# A nanobody against Arp2/3 complex subunit 3

The nanobody covers a surface of actin-related protein 2/3 complex subunit 3 from Dictyostelium discoideum formed by two helical stretches, their adjoining loops and the N-terminus. Hydrophobic side chains lie among positively charged ones. All structures and binding effects described here are inferred by computation, not observed in experiments.

Target sequence: MVYHSQFNDESAGFRLVGNVPILPLKTTHKGPAPKGDANSVDIIDEALDLFKANILFRNFEVQGNGDRVLIYLTLYITKCLLKIAPMNKADAEKALFLIAQEQFSIPGESAFPLGGLVTVPNTRDAADTLRQYFTQLRLELGVRLCQRVYAVDPSKANKWWICFSKRKFLNKAL

Starting nanobody: EVQLVESGGGLVQPGGSLRLSCAASGFTVSDHAMAWYRQAPGKGRELVAGILDEGFINYADSVKGRFTISRDNAKNTLYLQMNSLRPEDTAVYYCAAFVFDEEELTLIDHWGQGTLVTVSS

A model of the two together, with the target as the first chain:
Amino acid sequence: MVYHSQFNDESAGFRLVGNVPILPLKTTHKGPAPKGDANSVDIIDEALDLFKANILFRNFEVQGNGDRVLIYLTLYITKCLLKIAPMNKADAEKALFLIAQEQFSIPGESAFPLGGLVTVPNTRDAADTLRQYFTQLRLELGVRLCQRVYAVDPSKANKWWICFSKRKFLNKAL
Amino acid sequence: EVQLVESGGGLVQPGGSLRLSCAASGFTVSDHAMAWYRQAPGKGRELVAGILDEGFINYADSVKGRFTISRDNAKNTLYLQMNSLRPEDTAVYYCAAFVFDEEELTLIDHWGQGTLVTVSS
Repeated sequence: MVYHSQFNDESAGFRLVGNVPILPLKTTHKGPAPKGDANSVDIIDEALDLFKANILFRNFEVQGNGDRVLIYLTLYITKCLLKIAPMNKADAEKALFLIAQEQFSIPGESAFPLGGLVTVPNTRDAADTLRQYFTQLRLELGVRLCQRVYAVDPSKANKWWICFSKRKFLNKAL
Repeated sequence: EVQLVESGGGLVQPGGSLRLSCAASGFTVSDHAMAWYRQAPGKGRELVAGILDEGFINYADSVKGRFTISRDNAKNTLYLQMNSLRPEDTAVYYCAAFVFDEEELTLIDHWGQGTLVTVSS
């Protein structure tokens, strides 16, 4: 039983920017990700489904490129949970839309927490692609996280999600 | 008032088996994530196996196929069945629970005192 990404399979032929695979997404947000099949599990579903186990029980070594995106999204979930803890659904949706698009670090920038794990882009086009991809991931994750966190009660964040907001995955934070 | 009491450790030959138990009080084991960790001499504490409240299980790569985590909700007890034991499995094994704290609005880590497993010929 392994809680690593199903997208570690290199035979699938995903486009790579360095060691970051540009994975399909079920999203309407513009960006470099191919359109995901509506009936398939994408990397956002995977990050949300595996979040509890990955945040609590990590005995984790990266086993493939998909895991790098999974790690990034796991860190992003904790950032989102910390932000939305005091909010209702409507406010959380607005807040996560905004923080997805705030200035954030990519590999090679000093504030990027996964240095050594993710290849530094060596061209401007590669850096732009990663920034667009991470923005696309952040936007879509924010939408789906709110659907889960406010599924039972749209007036307040579910405590069984919020209780993870202060835990650090791999001793890192975005 | 959360208490975790491990038992079942001991000396065993390579290839042998042991079953560790962790009796819990102050919370219901089925409502919370729990785990077994181990600490070998001179090393940090590492995850062996974890189980979520909804039943998802995670194993360290070094123990996959040899160890099985489980729980008995009626006895409020977490188990670790250890088969095909190796000398490198020698460690103090700790039960952990991640229990929601209403005051802090977060999960608090609770640990047992540990039970020693020695694998030696």

Numbering runs sequentially along each chain, without an antibody scheme. Each variant is made from, and compared with, the best design so far.

## CDR2 beside target Lys52 and Phe57

The change p.Ile51Phe enlarges a CDR2 residue that only grazes target Phe57. The variant scores far below the starting design and is set aside. It cannot be placed reliably on the target. This position usually faces the nanobody's core, so the ring may distort the base of the loop.

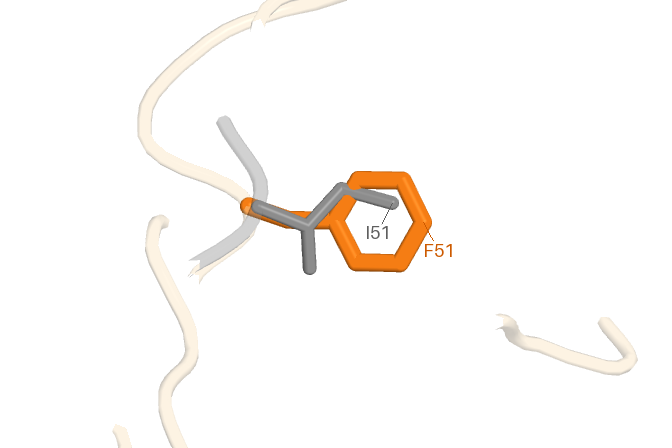
The p.Ile51Phe site, with the old binder overlaid on the new pose, shows the old side chain in gray and the new in orange, while target residues, blue in other close-ups, are too distant to appear. Throughout, dashed lines are the polar contacts of just the one model drawn; a bond that most other predictions lack is treated as absent in the text.

In p.Asp53Asn, CDR2 gives up a carboxylate that forms a salt bridge with target Lys52. The predicted effect is positive, and the change is carried forward. Asn53 makes no lasting contact with the target, so contacts do not explain the gain. One possibility is that the charge, next to binder Glu54, costs more than the bridge returns.

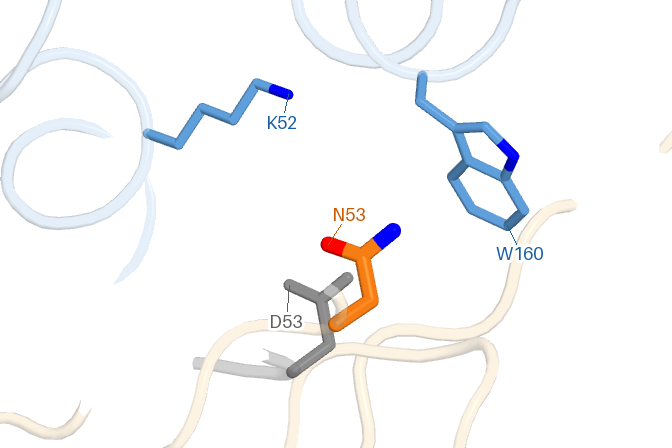
The change p.Asp53Asn is shown with target Lys52 and Trp160.

## CDR3 on the helix around target Trp160

Binder Phe100 rests against target Lys159, Trp160 and Cys163, and p.Phe100Leu trades its ring for a smaller, branched group. This variant ranks higher and becomes the best design so far. Leu100 keeps the same partners. Binder Phe56 now meets target Ala53 and binder Leu105 meets target Ile162, although binder Thr106 loses its hydrogen bond to the target Cys163 backbone. Leucine probably fits the patch more easily while keeping it covered.

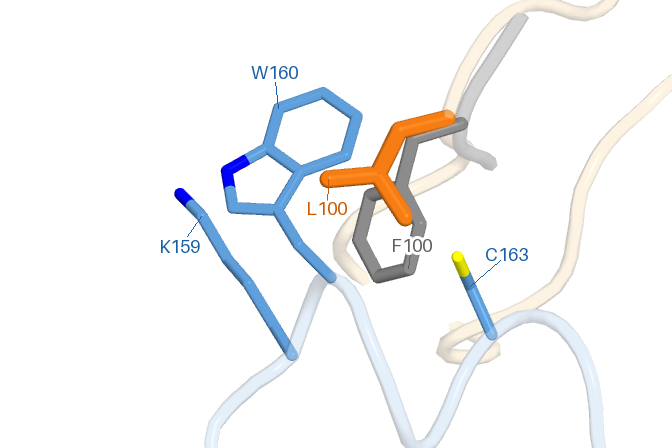
Target Lys159, Trp160 and Cys163 are drawn around p.Phe100Leu.

## CDR2 along the target's N-terminus

The change p.Ile57Lys puts a positive charge on a residue whose backbone hydrogen-bonds to target Tyr3. It scores about level with the best design so far and is not kept. The bond persists, as expected of a main-chain interaction.

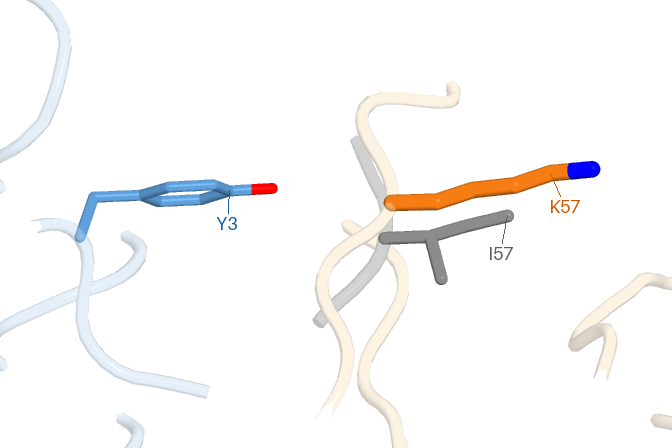
The change p.Ile57Lys appears beside target Tyr3.

With p.Ile57Asp, the same neighbor of target Tyr3 takes a negative charge. The ranking hardly moves, and Ile57 stays. Asp57 lies against target Met1 in place of the bond to Tyr3. Tolerance of both charges suggests that this side chain matters little.

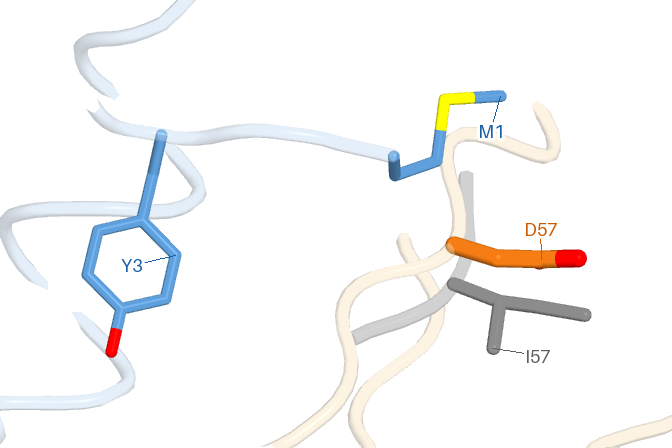
Target Met1 and Tyr3 accompany p.Ile57Asp.

## Around target Lys159 and Trp160

In CDR1, p.Asp31Phe replaces an acid that just brushes target Trp160. The predicted effect is neutral, and the change is dropped. Phe31 also only brushes the tryptophan, so it seems too peripheral for ring stacking.

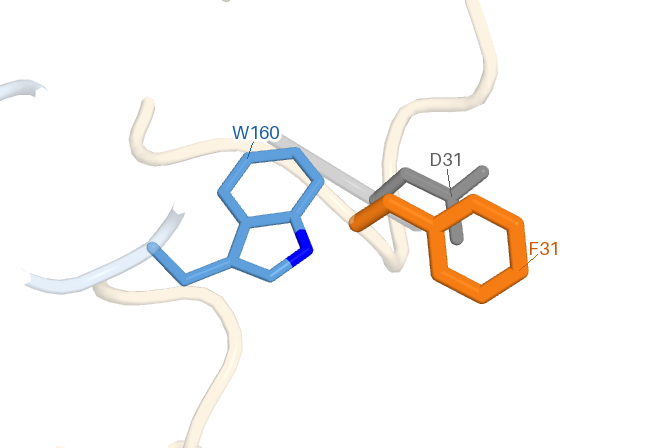
The change p.Asp31Phe is drawn with target Trp160.

Glu102 in CDR3 forms a salt bridge with target Lys159, and p.Glu102Gln removes its charge. The variant comes out roughly even, so Glu102 remains. Gln102 hydrogen-bonds to the same lysine and lies against it, which plausibly makes up for the lost ion pair.

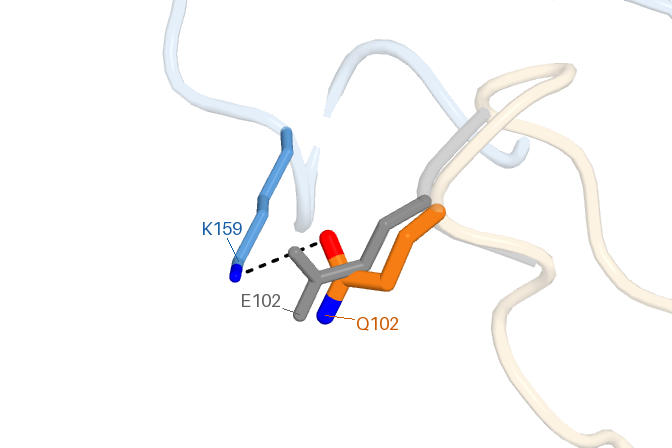
Target Lys159 is shown next to p.Glu102Gln.

## CDR1 between target Phe57 and Trp160

The change p.Met34His alters a CDR1 residue in marginal contact with target Phe57. The score is essentially unchanged, and Met34 is retained. His34 is equally marginal, probably because this position points into the nanobody.

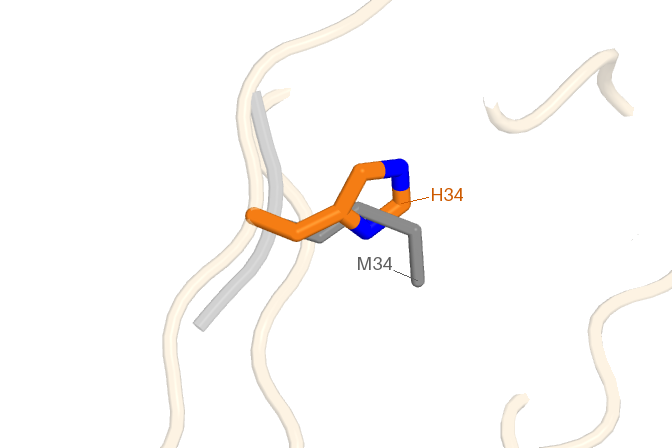
The p.Met34His site has no target residue near enough to draw.

At the fringe of target Trp160, p.Asp31Val swaps the binder's acid for a small hydrophobic group. It ranks alongside the best design so far and is not adopted. Val31 hardly reaches the tryptophan and apparently buries little new surface.

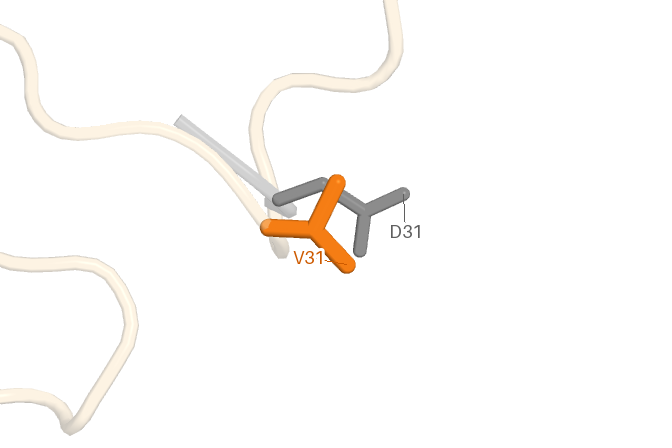
The change p.Asp31Val is shown with no target residue in range.

Binder Ala35 lightly touches target Phe57, and p.Ala35Met lengthens it considerably. The variant comes out behind in the prediction, so Ala35 stays. Met35 presses on target Leu56 and Phe57, while binder Leu52 loses contact with Phe57. The longer chain may crowd the space that this target ring occupies: added contact need not mean better fit.

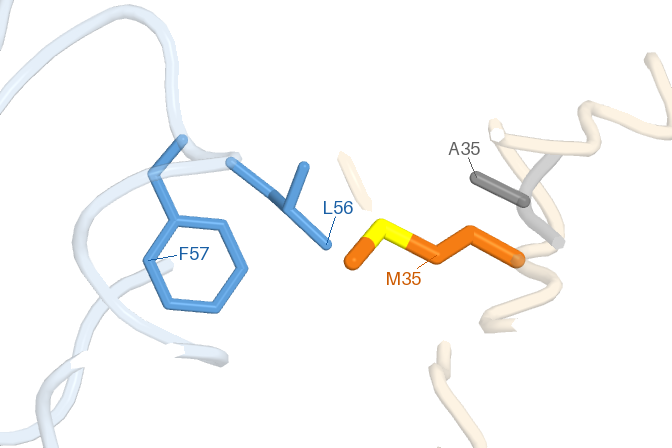
Target Leu56 and Phe57 are drawn with p.Ala35Met.

## The end of CDR2 at target Tyr3

Binder Asn58 lies against target Tyr3 and hydrogen-bonds to it through its backbone, and p.Asn58Tyr makes it aromatic. The prediction is a near tie, and the change is not kept. Tyr58 contacts target Met1, Val2 and Asn59, with a main-chain hydrogen bond to Met1 and another hydrogen bond to Asn59. This looks like an even exchange of partners.

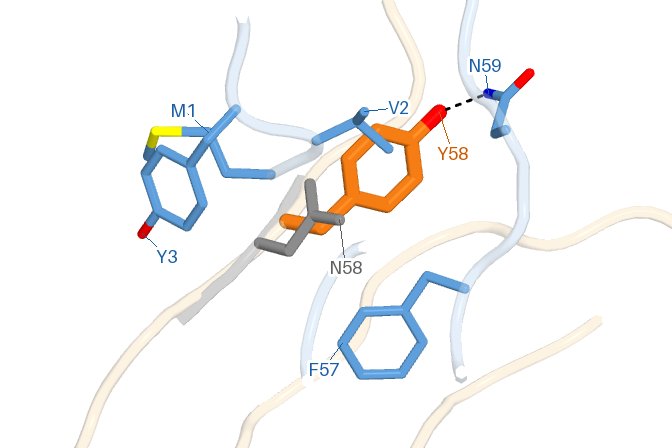
The change p.Asn58Tyr appears among target Met1, Val2, Tyr3, Phe57 and Asn59.

The change p.Asn58Val replaces the same asparagine, against target Tyr3, with a compact nonpolar residue. It scores slightly above the best design so far and is carried forward. Val58 lacks the hydrogen bond but nestles against both Tyr3 and Phe57 of the target. A small hydrophobic group may suit these rings a little better than an amide or a bulky tyrosine.

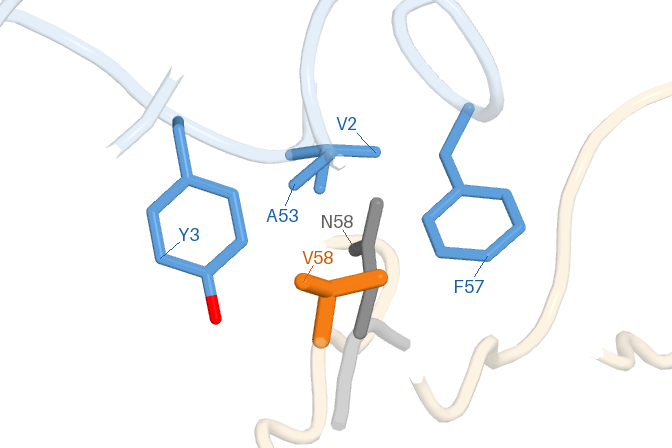
Target Val2, Tyr3, Ala53 and Phe57 are shown with p.Asn58Val.

## Across the two helical stretches

With p.Asp31Leu, the CDR1 acid that skims target Trp160 becomes a branched hydrocarbon. There is no clear predicted effect, and Asp31 stays. Like phenylalanine and valine, leucine scarcely engages the tryptophan, suggesting that the position lies outside the useful interface.

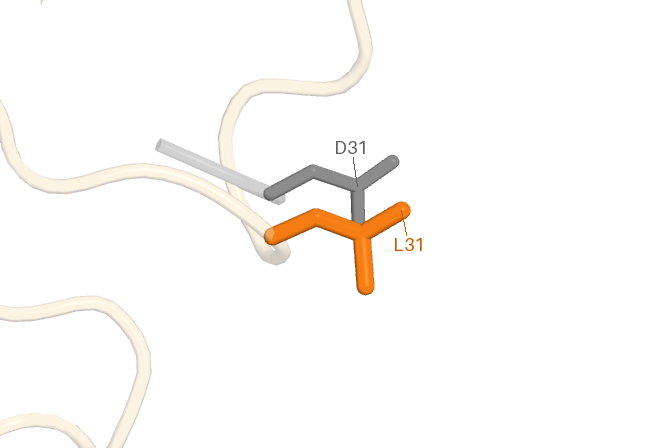
The p.Asp31Leu site is drawn without target residues, none being close enough.

Leu52 in CDR2 sits on target Lys52, Ala53 and Phe57, and p.Leu52Glu makes it acidic. The variant ranks about the same and is not retained. Glu52 keeps only the contact with target Ala53 and forms no salt bridge with the lysine. The contacts do not explain why the lost packing costs so little.

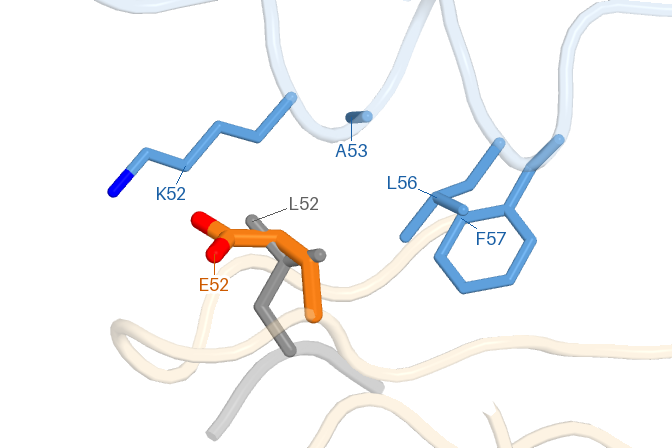
The change p.Leu52Glu is shown with target Lys52, Ala53, Leu56 and Phe57.

In CDR3, p.Leu100Asp places an acid where leucine covers target Lys159, Trp160 and Cys163. It is far inferior by the score, and Leu100 stays. Asp100 forms a salt bridge with Lys159 and still touches Trp160, but leaves Cys163. Stripping water from a carboxylate on this largely nonpolar patch likely costs much more than the bridge repays.

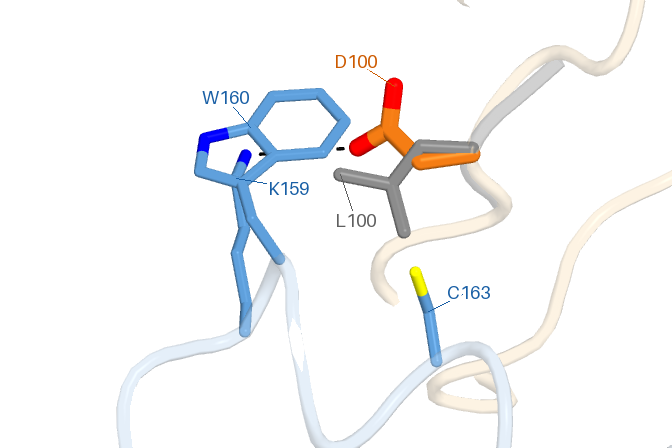
Target Lys159, Trp160 and Cys163 appear with p.Leu100Asp.

Thr106 in CDR3 has only glancing contact with target Cys163 and Lys166, and p.Thr106Tyr gives it a large ring. The variant ranks lower and is set aside. Tyr106 leans on Lys166 and hydrogen-bonds to it, but binder Leu52 and Phe56 both leave target Ala53, and the salt bridge to target Lys159 passes from binder Glu102 to Glu104. The bulk may shift the nanobody at the expense of CDR2.

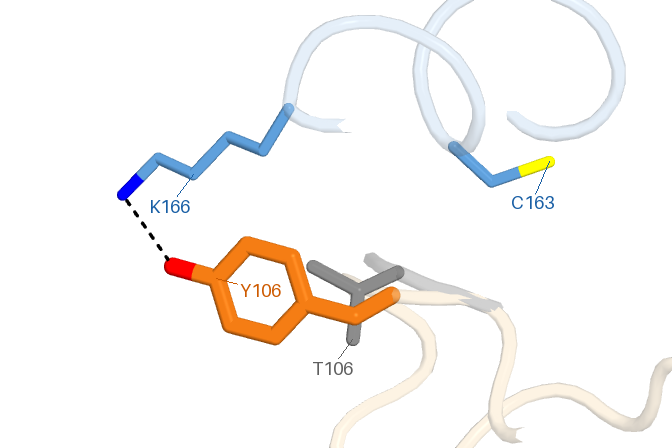
The change p.Thr106Tyr is drawn beside target Cys163 and Lys166.

The change p.Gly50Ile adds a side chain at the start of CDR2, where glycine just reaches target Phe57. The predicted effect is slightly negative, so Gly50 remains. Ile50 meets target Ala53 and Leu56, while binder Ala35 loses target Phe57 and binder His32 loses target Trp160. Framework Arg45 also comes near the like-charged target Arg58. The added volume seems to nudge the binder into a less favorable position.

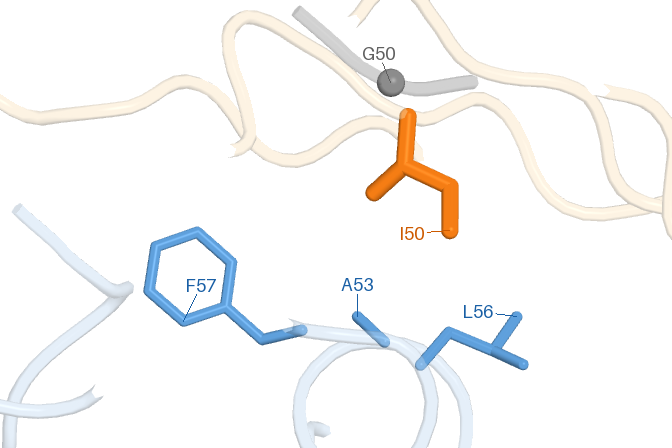
Target Ala53, Leu56 and Phe57 accompany p.Gly50Ile.

In p.Thr106Val, the binder threonine at the edge of target Cys163 and Lys166 exchanges its hydroxyl for a methyl. The two designs score about equally, and Thr106 stays. Val106 touches the same residues just as lightly. Taken with the tyrosine variant, this suggests that size matters more here than polarity.

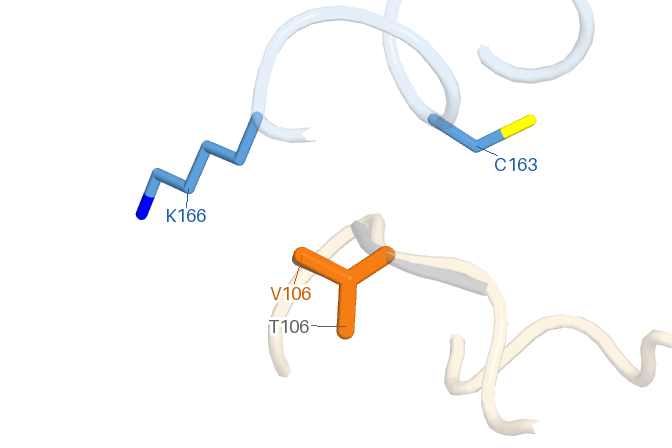
The change p.Thr106Val is shown with target Cys163 and Lys166.

## The whole interface

The best design overall carries p.Asp53Asn, p.Asn58Val and p.Phe100Leu. It scores far above the starting design, and its interface is predicted with confidence.

Final nanobody: EVQLVESGGGLVQPGGSLRLSCAASGFTVSDHAMAWYRQAPGKGRELVAGILNEGFIVYADSVKGRFTISRDNAKNTLYLQMNSLRPEDTAVYYCAAFVLDEEELTLIDHWGQGTLVTVSS

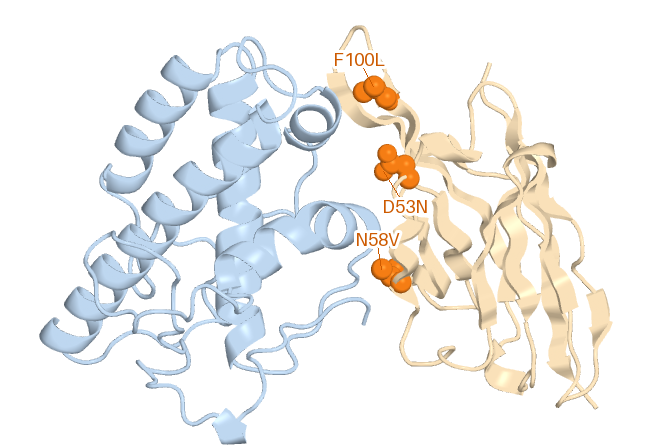
The final complex has the target in pale blue, the binder in pale orange and the side chains that differ from the start as orange spheres.

The predictions favor well-fitted hydrophobic side chains on two patches. Around target Phe57, binder Ala35, Leu47, Leu52, Val58 and Phe98 supply the packing, and binder Phe56 extends it to target Tyr3, Leu50 and Ala53. Small residues are favored at binder positions 35 and 50, and valine has a slight edge at 58. On target Lys159, Trp160 and Cys163, binder position 100 does better with leucine than with phenylalanine, and far worse with aspartate. Binder His32 and Leu107 also cover this helix, although, like Leu47, Phe56 and Phe98, they are not varied.

Around these patches, binder Glu102 and Asp109 pair with target Lys159 and Arg167, but a nearby lysine does not always call for an acid: a neutral amide does about as well at binder position 102 and better at 53. Binder positions 31, 34, 52 and 57 tolerate the changes tried without benefiting. The predictions argue against a buried acid at 100, aromatic bulk at 51 or 106, and larger side chains at 35 or 50, even where these make new contacts.